The target is a Tox-SHH domain-containing protein from Candidatus Nucleicultrix amoebiphila. Its site is a mostly helical surface where leucine and valine side chains lie among positively charged lysines and arginines.

Target sequence: MGEYRHTGGHHVHAKKAFEGHINYDPKKGFSISNEYMKSLGIDHLKVTSTQRRLFGELAKSGKPNTLKEHTRIAVESLVSGGEGKLTYNQARNIVSKSLKSLKAANVKTPTTIPWNS

The starting design was an 86-residue minibinder: QNKIPSKKELSLKSFDVYMQMLDIEYGGLSKKEQKEKIEKIWKELGFDSSKQVKEYLKREYKNYDEENDIGLDAIIYAYDVYKSLQ

Computed backbone of the complex, before any changes:
């Protein structure tokens, strides 16, 4: 896991959330590789599908579109979308590394709710 | 002072510290409110003071693994914000 340009695969914080953010570079977005997910028996499509559902719920909730809410979604998409192959503690560790990456890049807030149409 | 957490214990709490810091740093709080909330995090983790946190970080940084010590990363983040409020 690391920068998307090296790992490919799945952006832990959805890259679509930061479209247009002046400091965000999706090639540097913290990601887990398809090989990593496959080694755990995780279906990347199920992780993304869960992520899309949870962003839909955020859009309907009336909650503000914050990095905190996106972070909760990142954890849940890995655990539920990964069908329990990652524990919550393991997912939180991965997501914390993604938060560290965003903080280092000075990416403080999402610009949009992904898949909100 | 009698419950300073290990690196392993900190790694289990790192996400909660990060989540609290997002509210603290970006929640529109005054500098005084931010400082007080960070000091509460120290107490919840088992530290007696910000000075004890500073000393802990100096000691533990000698063996810091940037890729795996996420508990220290969370404390470093909180401490950097705390220091900036002085």
């Amino acid at each position: 896991m690391g920068e998307y340009r090296h790992t490919g695969g799945h952006h832990v914080h959805a890259k679509k959330a930061f479209e247009g953010h002046i400091n965000y570079d999706p090639k540097k977005g913290f990601s887990i590789s398809n090989e990593y997910m496959k080694s755990l028996g995780i279906d990347h499509l199920k992780v993304t599908s869960t992520q899309r559902r949870l962003f839909g719920e955020l859009a309907k909730s009336g909650k503000p579109n914050t990095l905190k809410e996106h972070t909760r979604i990142a954890v849940e998409s890995l655990v539920s979308g990964g069908e329990g192959k990652l524990t919550y503690n393991q997912a939180r560790n991965i997501v914390s590394k993604s938060l560290k990456s965003l903080k280092a890049a000075n990416v403080k807030t999402p610009t949009t709710i992904p898949w909100n149409s | 002072q009698n419950k300073i957490p290990s690196k392993k214990e900190l790694s289990l709490k790192s996400f909660d510290v990060y989540m609290q810091m997002l509210d603290i740093e970006y929640g529109g709080l005054s500098k005084k409110e931010q400082k007080e909330k960070i000091e509460k995090i120290w107490k919840e983790l088992g530290f007696d003071s910000s000075k004890q946190v500073k000393e802990y970080l100096k000691r533990e940084y000698k063996n810091y693994d940037e890729e795996n010590d996420i508990g220290l990363d969370a404390i470093i983040y909180a401490y950097d914000v705390y220091k900036s409020l002085q």

The binder's first helix laid Phe15, Tyr18, Met19 and Leu22 against the target, while its fourth helix and a loop met target Lys97, Lys100 and Lys103. All structures and outcomes here were computed rather than measured. Each mutant was compared with the parent sequence, meaning the best design up to that point.

## Mutant 1: p.Leu22Tyr/p.Tyr77Glu

Together, p.Leu22Tyr/p.Tyr77Glu decreased the binder's predicted affinity. Binder Leu22 had rested against target Leu67 and Lys68, and binder Tyr77 against target Lys103. The mutant could not be placed reliably, and neither change could be blamed alone.

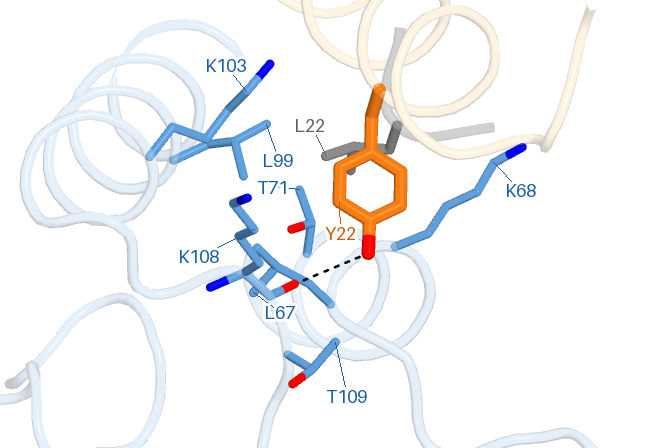
The p.Leu22Tyr change, with the old side chain gray, the new one orange, and target residues including Leu67, Lys68 and Leu99 blue. Throughout, dashed lines are the polar contacts of just the one model drawn; some don't hold up in repeat predictions, and the text doesn't count them.

## Mutant 2: p.Asp23Glu

The p.Asp23Glu change was about neutral for predicted binding and was not kept. Either acid at this first-helix position formed a salt bridge, a pairing of opposite charges, with target Lys68.

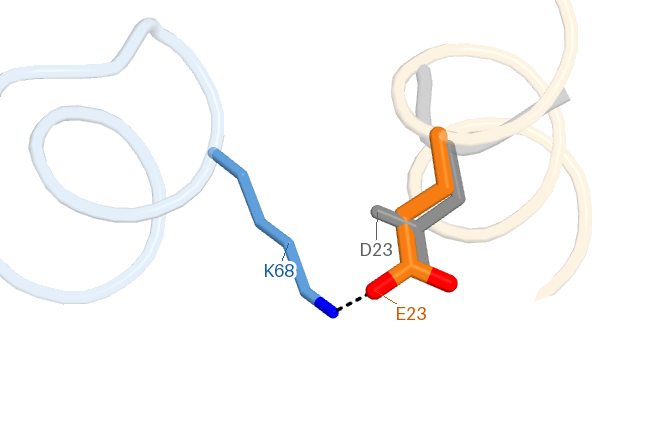
The p.Asp23Glu change beside target Lys68.

## Mutant 3: p.Tyr26Glu/p.Tyr77Asp

With p.Tyr26Glu/p.Tyr77Asp, the binder was predicted to hold more tightly, and it became the parent sequence. On the binder's fourth helix, Asp77 added a salt bridge to target Lys103, where tyrosine had only packed. Binder Glu26 merely grazed target Lys108, on which Tyr26 had leaned, but neighbouring binder Glu25 now paired with that lysine. Acids plausibly suited this positive surface, though the credit could not be divided.

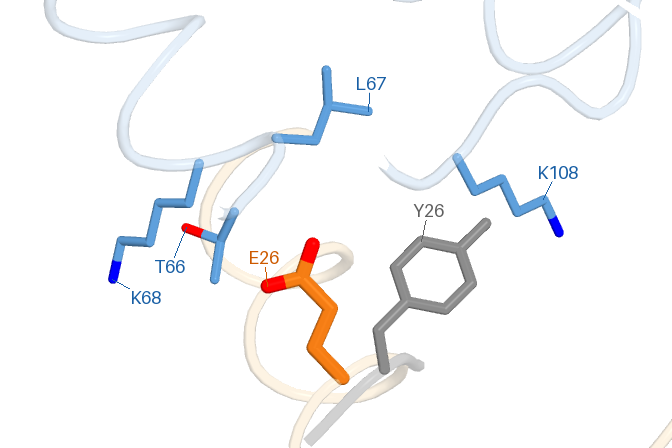
The p.Tyr26Glu change with target Thr66, Leu67, Lys68 and Lys108.

## Mutant 4: p.Phe15Asn/p.Glu26Leu

For p.Phe15Asn/p.Glu26Leu, predicted affinity went sharply down, and no dependable binding arrangement emerged. Binder Phe15 had covered target Thr71, Val75 and Arg92. A small, polar asparagine probably could not replace that ring, although losing the binder's Glu26 may also have mattered.

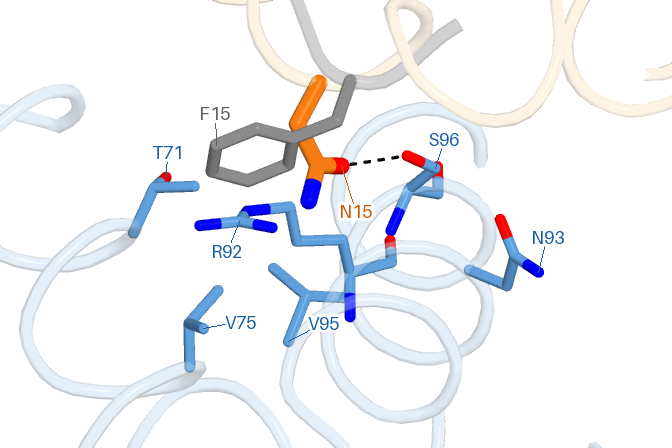
The p.Phe15Asn change near target Thr71, Val75 and Arg92.

## Mutant 5: p.Ser11Leu

When p.Ser11Leu was introduced, modelled binding held about steady, so serine stayed. Both side chains only brushed target Asn93 from the first helix, apparently leaving leucine little to bury. Binder Phe15 gained contact with target Val95, without evident benefit.

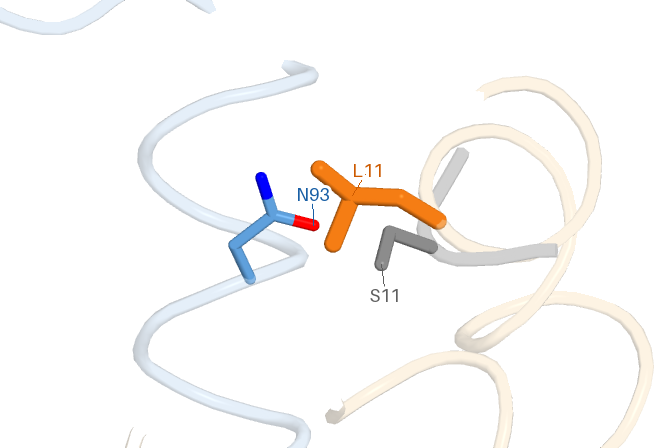
The p.Ser11Leu change beside target Asn93.

## Mutant 6: p.Asp77Glu

The p.Asp77Glu change lowered the binder's expected affinity. Both acids packed against target Lys103 and formed a salt bridge with it, so the contacts did not explain the loss. Glutamate's longer, more flexible side chain may have been costlier to hold in place.

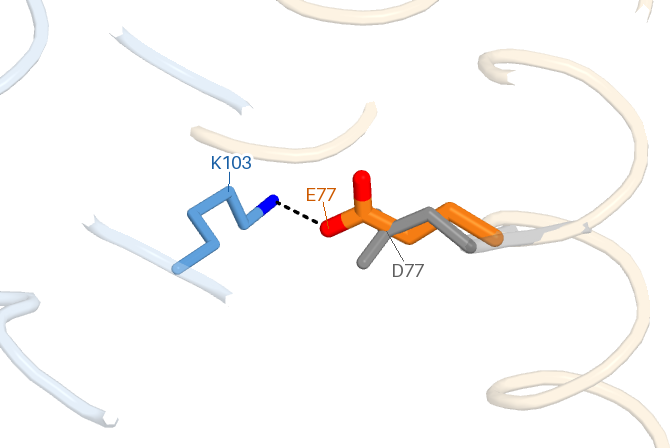
The p.Asp77Glu change beside target Lys103.

## Mutant 7: p.Leu22Trp

The computed verdict on p.Leu22Trp was strongly destabilizing for binding. Leucine had fitted against target Leu67, Lys68 and Leu99, whereas tryptophan left Lys68 and reached target Lys103 and Lys108. Those lysines lost their salt bridges to binder Asp77 and Glu25, and binder Tyr18 came off target Leu99. The bulky ring seemed to crowd out its neighbours' interactions.

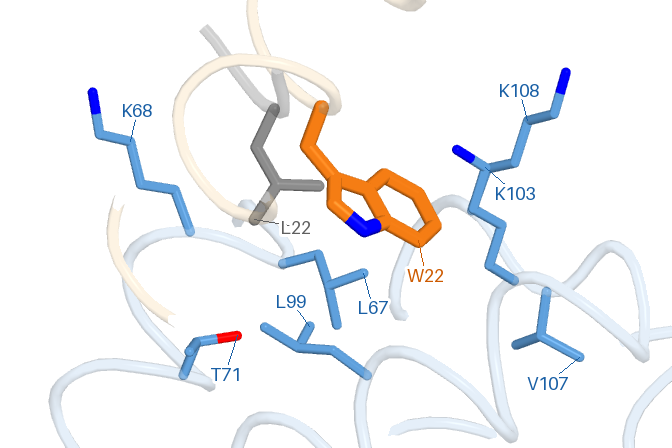
The p.Leu22Trp change among target Leu67, Lys68, Leu99, Lys103 and Lys108.

## Mutant 8: p.Trp42Phe/p.Gln52Glu

The p.Trp42Phe/p.Gln52Glu mutant was predicted to bind more tightly and was carried forward. These positions, on the binder's second and third helices, made no lasting target contact before or after. Elsewhere, binder Glu26 settled against target Thr66 and hydrogen-bonded to the backbone of target Leu67. Binder Phe15 gained target Val95, while binder Ile70 lost target Ser96. The benefit was presumably indirect, perhaps through helix packing or added negative charge.

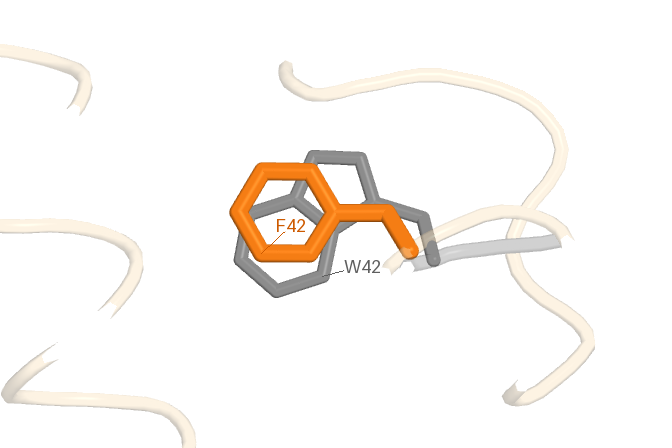
The p.Trp42Phe change, with no target residue close enough to draw.

## Mutant 9: p.Met21Ile

Predicted affinity went up with p.Met21Ile, which joined the parent sequence. Both side chains only skimmed target Lys103, and binder Tyr18 lost contact with that lysine, so the contacts offered no clear explanation.

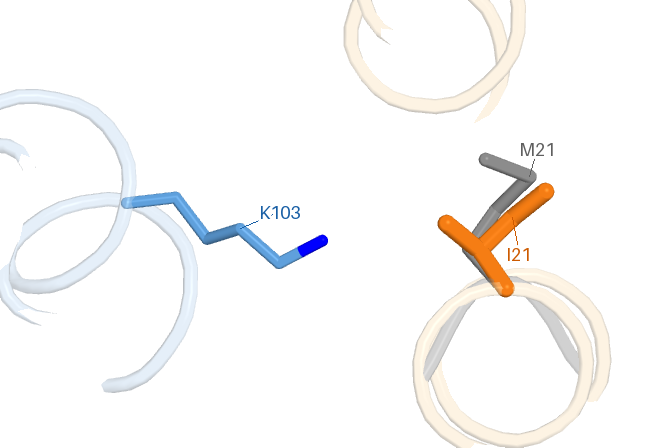
The p.Met21Ile change beside target Lys103.

## Mutant 10: p.Glu66Lys/p.Glu67Lys

When p.Glu66Lys/p.Glu67Lys was introduced, computed binding hardly moved, and the pair was not kept. In this binder loop, position 66 gained a backbone hydrogen bond to target Lys100, while position 67 lost its own to target Lys97. Reversing the charges may have mattered little because these side chains were scarcely engaged.

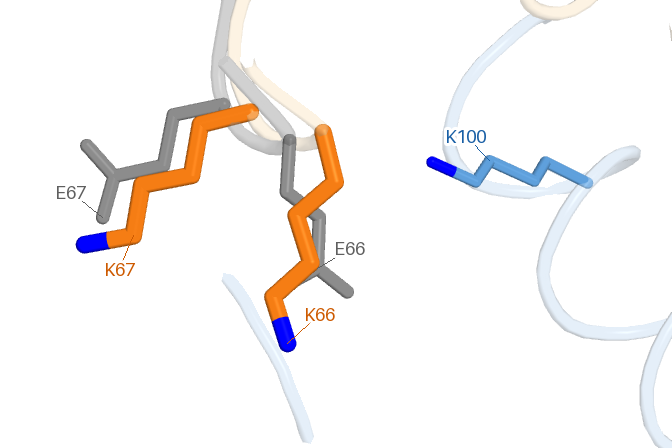
The p.Glu66Lys/p.Glu67Lys changes near target Lys100.

## Mutant 11: p.Phe15Asp/p.Glu26Tyr

The p.Phe15Asp/p.Glu26Tyr changes greatly decreased predicted affinity and left the binder's placement uncertain. They removed both the ring covering target Val75 and Val95 and the glutamate that by now hydrogen-bonded to the backbone of target Leu67 and Lys68. Either loss could have been responsible.

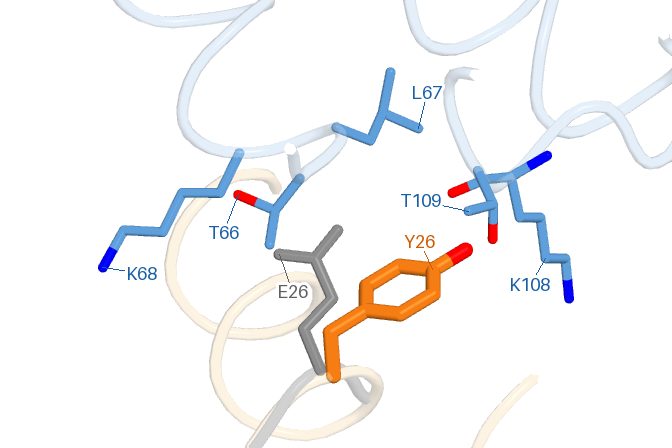
The p.Glu26Tyr change, laid onto the earlier design's pose, with target Thr66, Leu67, Lys68 and Lys108.

## Mutant 12: p.Met19Asp/p.Glu25Leu

The p.Met19Asp/p.Glu25Leu pair was severely destabilizing for modelled binding, with no trustworthy complex. Binder Met19 had lain along target Lys68 and Thr71, and binder Glu25 had bridged to target Lys103 and Lys108. Aspartate probably lacked the nonpolar reach for the first job, and leucine had no charge for the second.

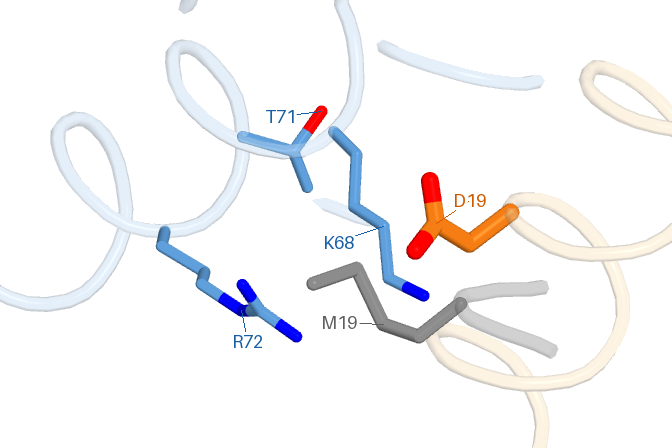
The p.Met19Asp change with target Lys68, Thr71 and Arg72.

## Mutant 13: p.Met19Ala/p.Val81Glu

With p.Met19Ala/p.Val81Glu, the binder was expected to hold far more loosely, and its position was unresolved. Alanine removed most of the side chain that had met target Lys68 and Thr71. Binder Val81, on the fourth helix, had scarcely reached target Lys103, making the methionine's loss the likelier cause, though an unproven one.

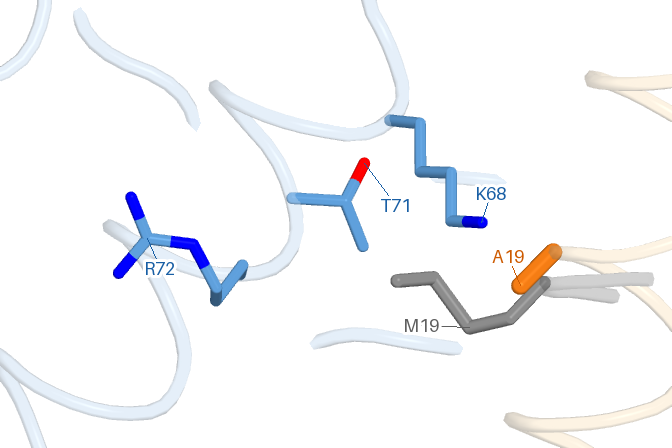
The p.Met19Ala change with target Lys68, Thr71 and Arg72.

## Mutant 14: p.Tyr18Trp/p.Ile21Tyr

For p.Tyr18Trp/p.Ile21Tyr, computed affinity fell steeply, and no convincing fit was found. Binder Tyr18 had sat against target Ser96 and Leu99, with binder Ile21 at the fringe near target Lys103. Enlarging both may have overfilled the space beside the first helix.

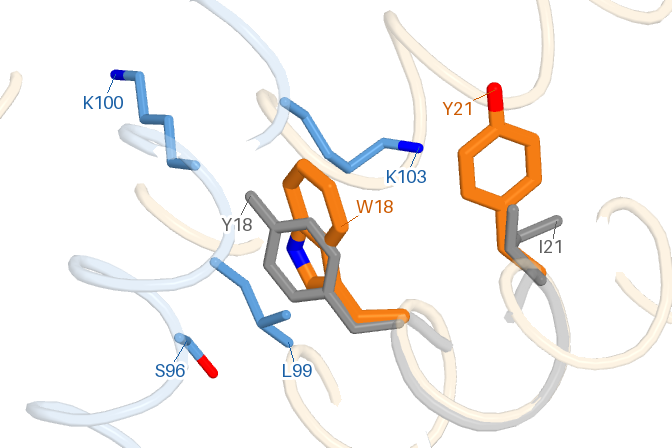
The p.Tyr18Trp/p.Ile21Tyr changes with target Ser96, Leu99, Lys100 and Lys103.

## Mutant 15: p.Phe15Glu/p.Glu26His

When p.Phe15Glu/p.Glu26His was introduced, predicted binding declined sharply, without a reliable structure to inspect. A charged glutamate probably suited target Val75 and Val95 poorly, even with target Arg92 nearby. Histidine may also have failed to reproduce binder Glu26's hydrogen bonds to the target backbone.

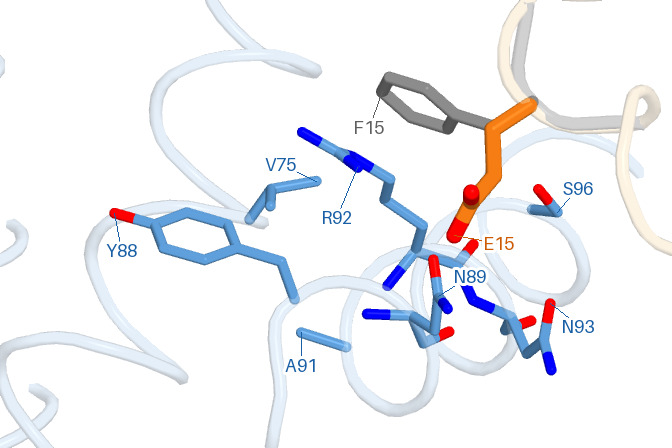
The p.Phe15Glu change, laid onto the earlier design's pose, near target Val75, Arg92 and Ser96.

## Mutant 16: p.Phe15Tyr/p.Glu25Asp

Together, p.Phe15Tyr/p.Glu25Asp greatly reduced the binder's expected affinity. Binder Tyr15 kept most of the ring's contacts and added a backbone hydrogen bond to target Ser96, but lost target Val95. The shorter binder Asp25 touched target Lys108 without forming salt bridges. Binder Leu22 also left target Leu99, and binder Glu26 lost its hydrogen bonds. New contacts from binder Leu12, Ser14 and Tyr18 evidently did not compensate.

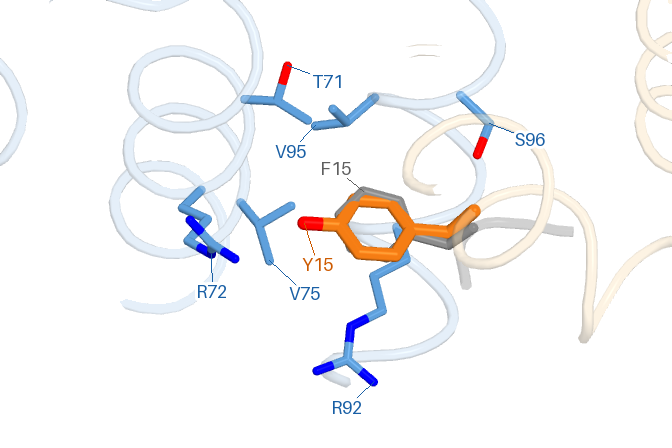
The p.Phe15Tyr change among target Thr71, Val75, Arg92, Val95 and Ser96.

## Mutant 17: p.Asp73Gln/p.Asp77Tyr

The p.Asp73Gln/p.Asp77Tyr pair was predicted to be strongly destabilizing for binding. The binder's fourth helix lost its salt bridges to target Lys100 and Lys103: glutamine hardly reached the former, and tyrosine only packed against the latter. Binder Glu25 also lost its pairing with target Lys108. Neutral side chains seemed poor substitutes for these acids.

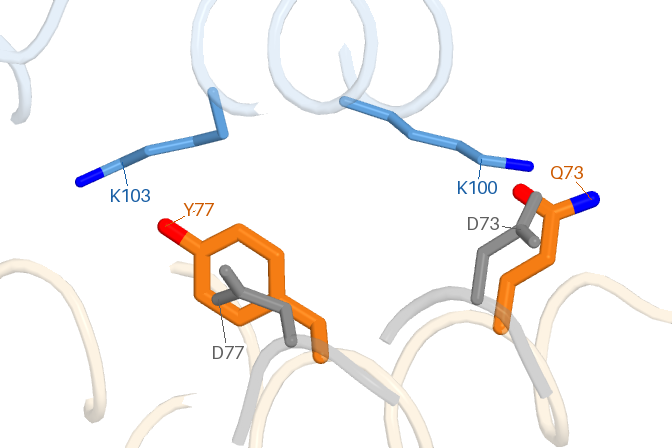
The p.Asp73Gln/p.Asp77Tyr changes with target Lys100 and Lys103.

## What the predictions favor

The best design was mutant 9, carrying p.Met21Ile/p.Tyr26Glu/p.Trp42Phe/p.Gln52Glu/p.Tyr77Asp. Its predicted binding was far better than the starting design's, and its interface was modelled with confidence.

Final sequence: QNKIPSKKELSLKSFDVYMQILDIEEGGLSKKEQKEKIEKIFKELGFDSSKEVKEYLKREYKNYDEENDIGLDAIIDAYDVYKSLQ

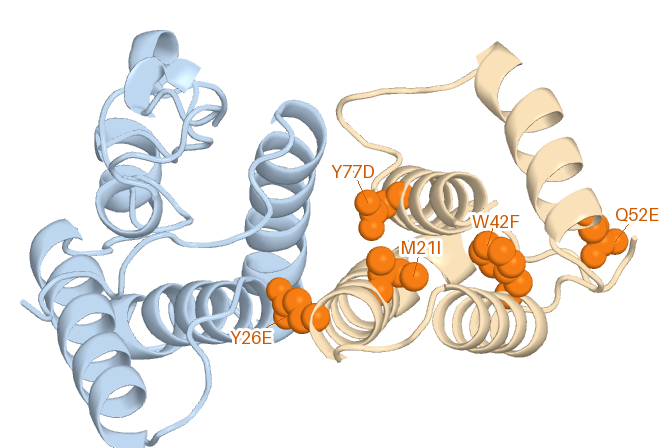
The final complex, with the target pale blue, the binder pale orange, and side chains that differ from the start as orange spheres.

The predictions favor a closely fitted, largely nonpolar face on the binder's first helix. Its Phe15 covers target Thr71, Val75, Arg92 and Val95, and its Tyr18 meets target Ser96 and Leu99. Binder Met19 lies along target Lys68 and Thr71, and binder Leu22 fits against target Leu67, Lys68 and Leu99.

Around that face, they favor acids. Binder position 23 takes aspartate or glutamate opposite target Lys68, and binder Glu25 pairs with target Lys103 and Lys108. Binder Glu26 bonds to the target backbone, while binder Asp73 and Asp77 meet target Lys100 and Lys103, respectively. The binder's Ile21 and its Phe42 and Glu52 pair are also favored, for less clear reasons.

They argue most directly against tryptophan at binder position 22 and lengthening the aspartate at 77. On the evidence of paired changes, they also discourage making binder position 15 polar, shortening 19, enlarging 18 and 21 together, and removing the acids that engage the target.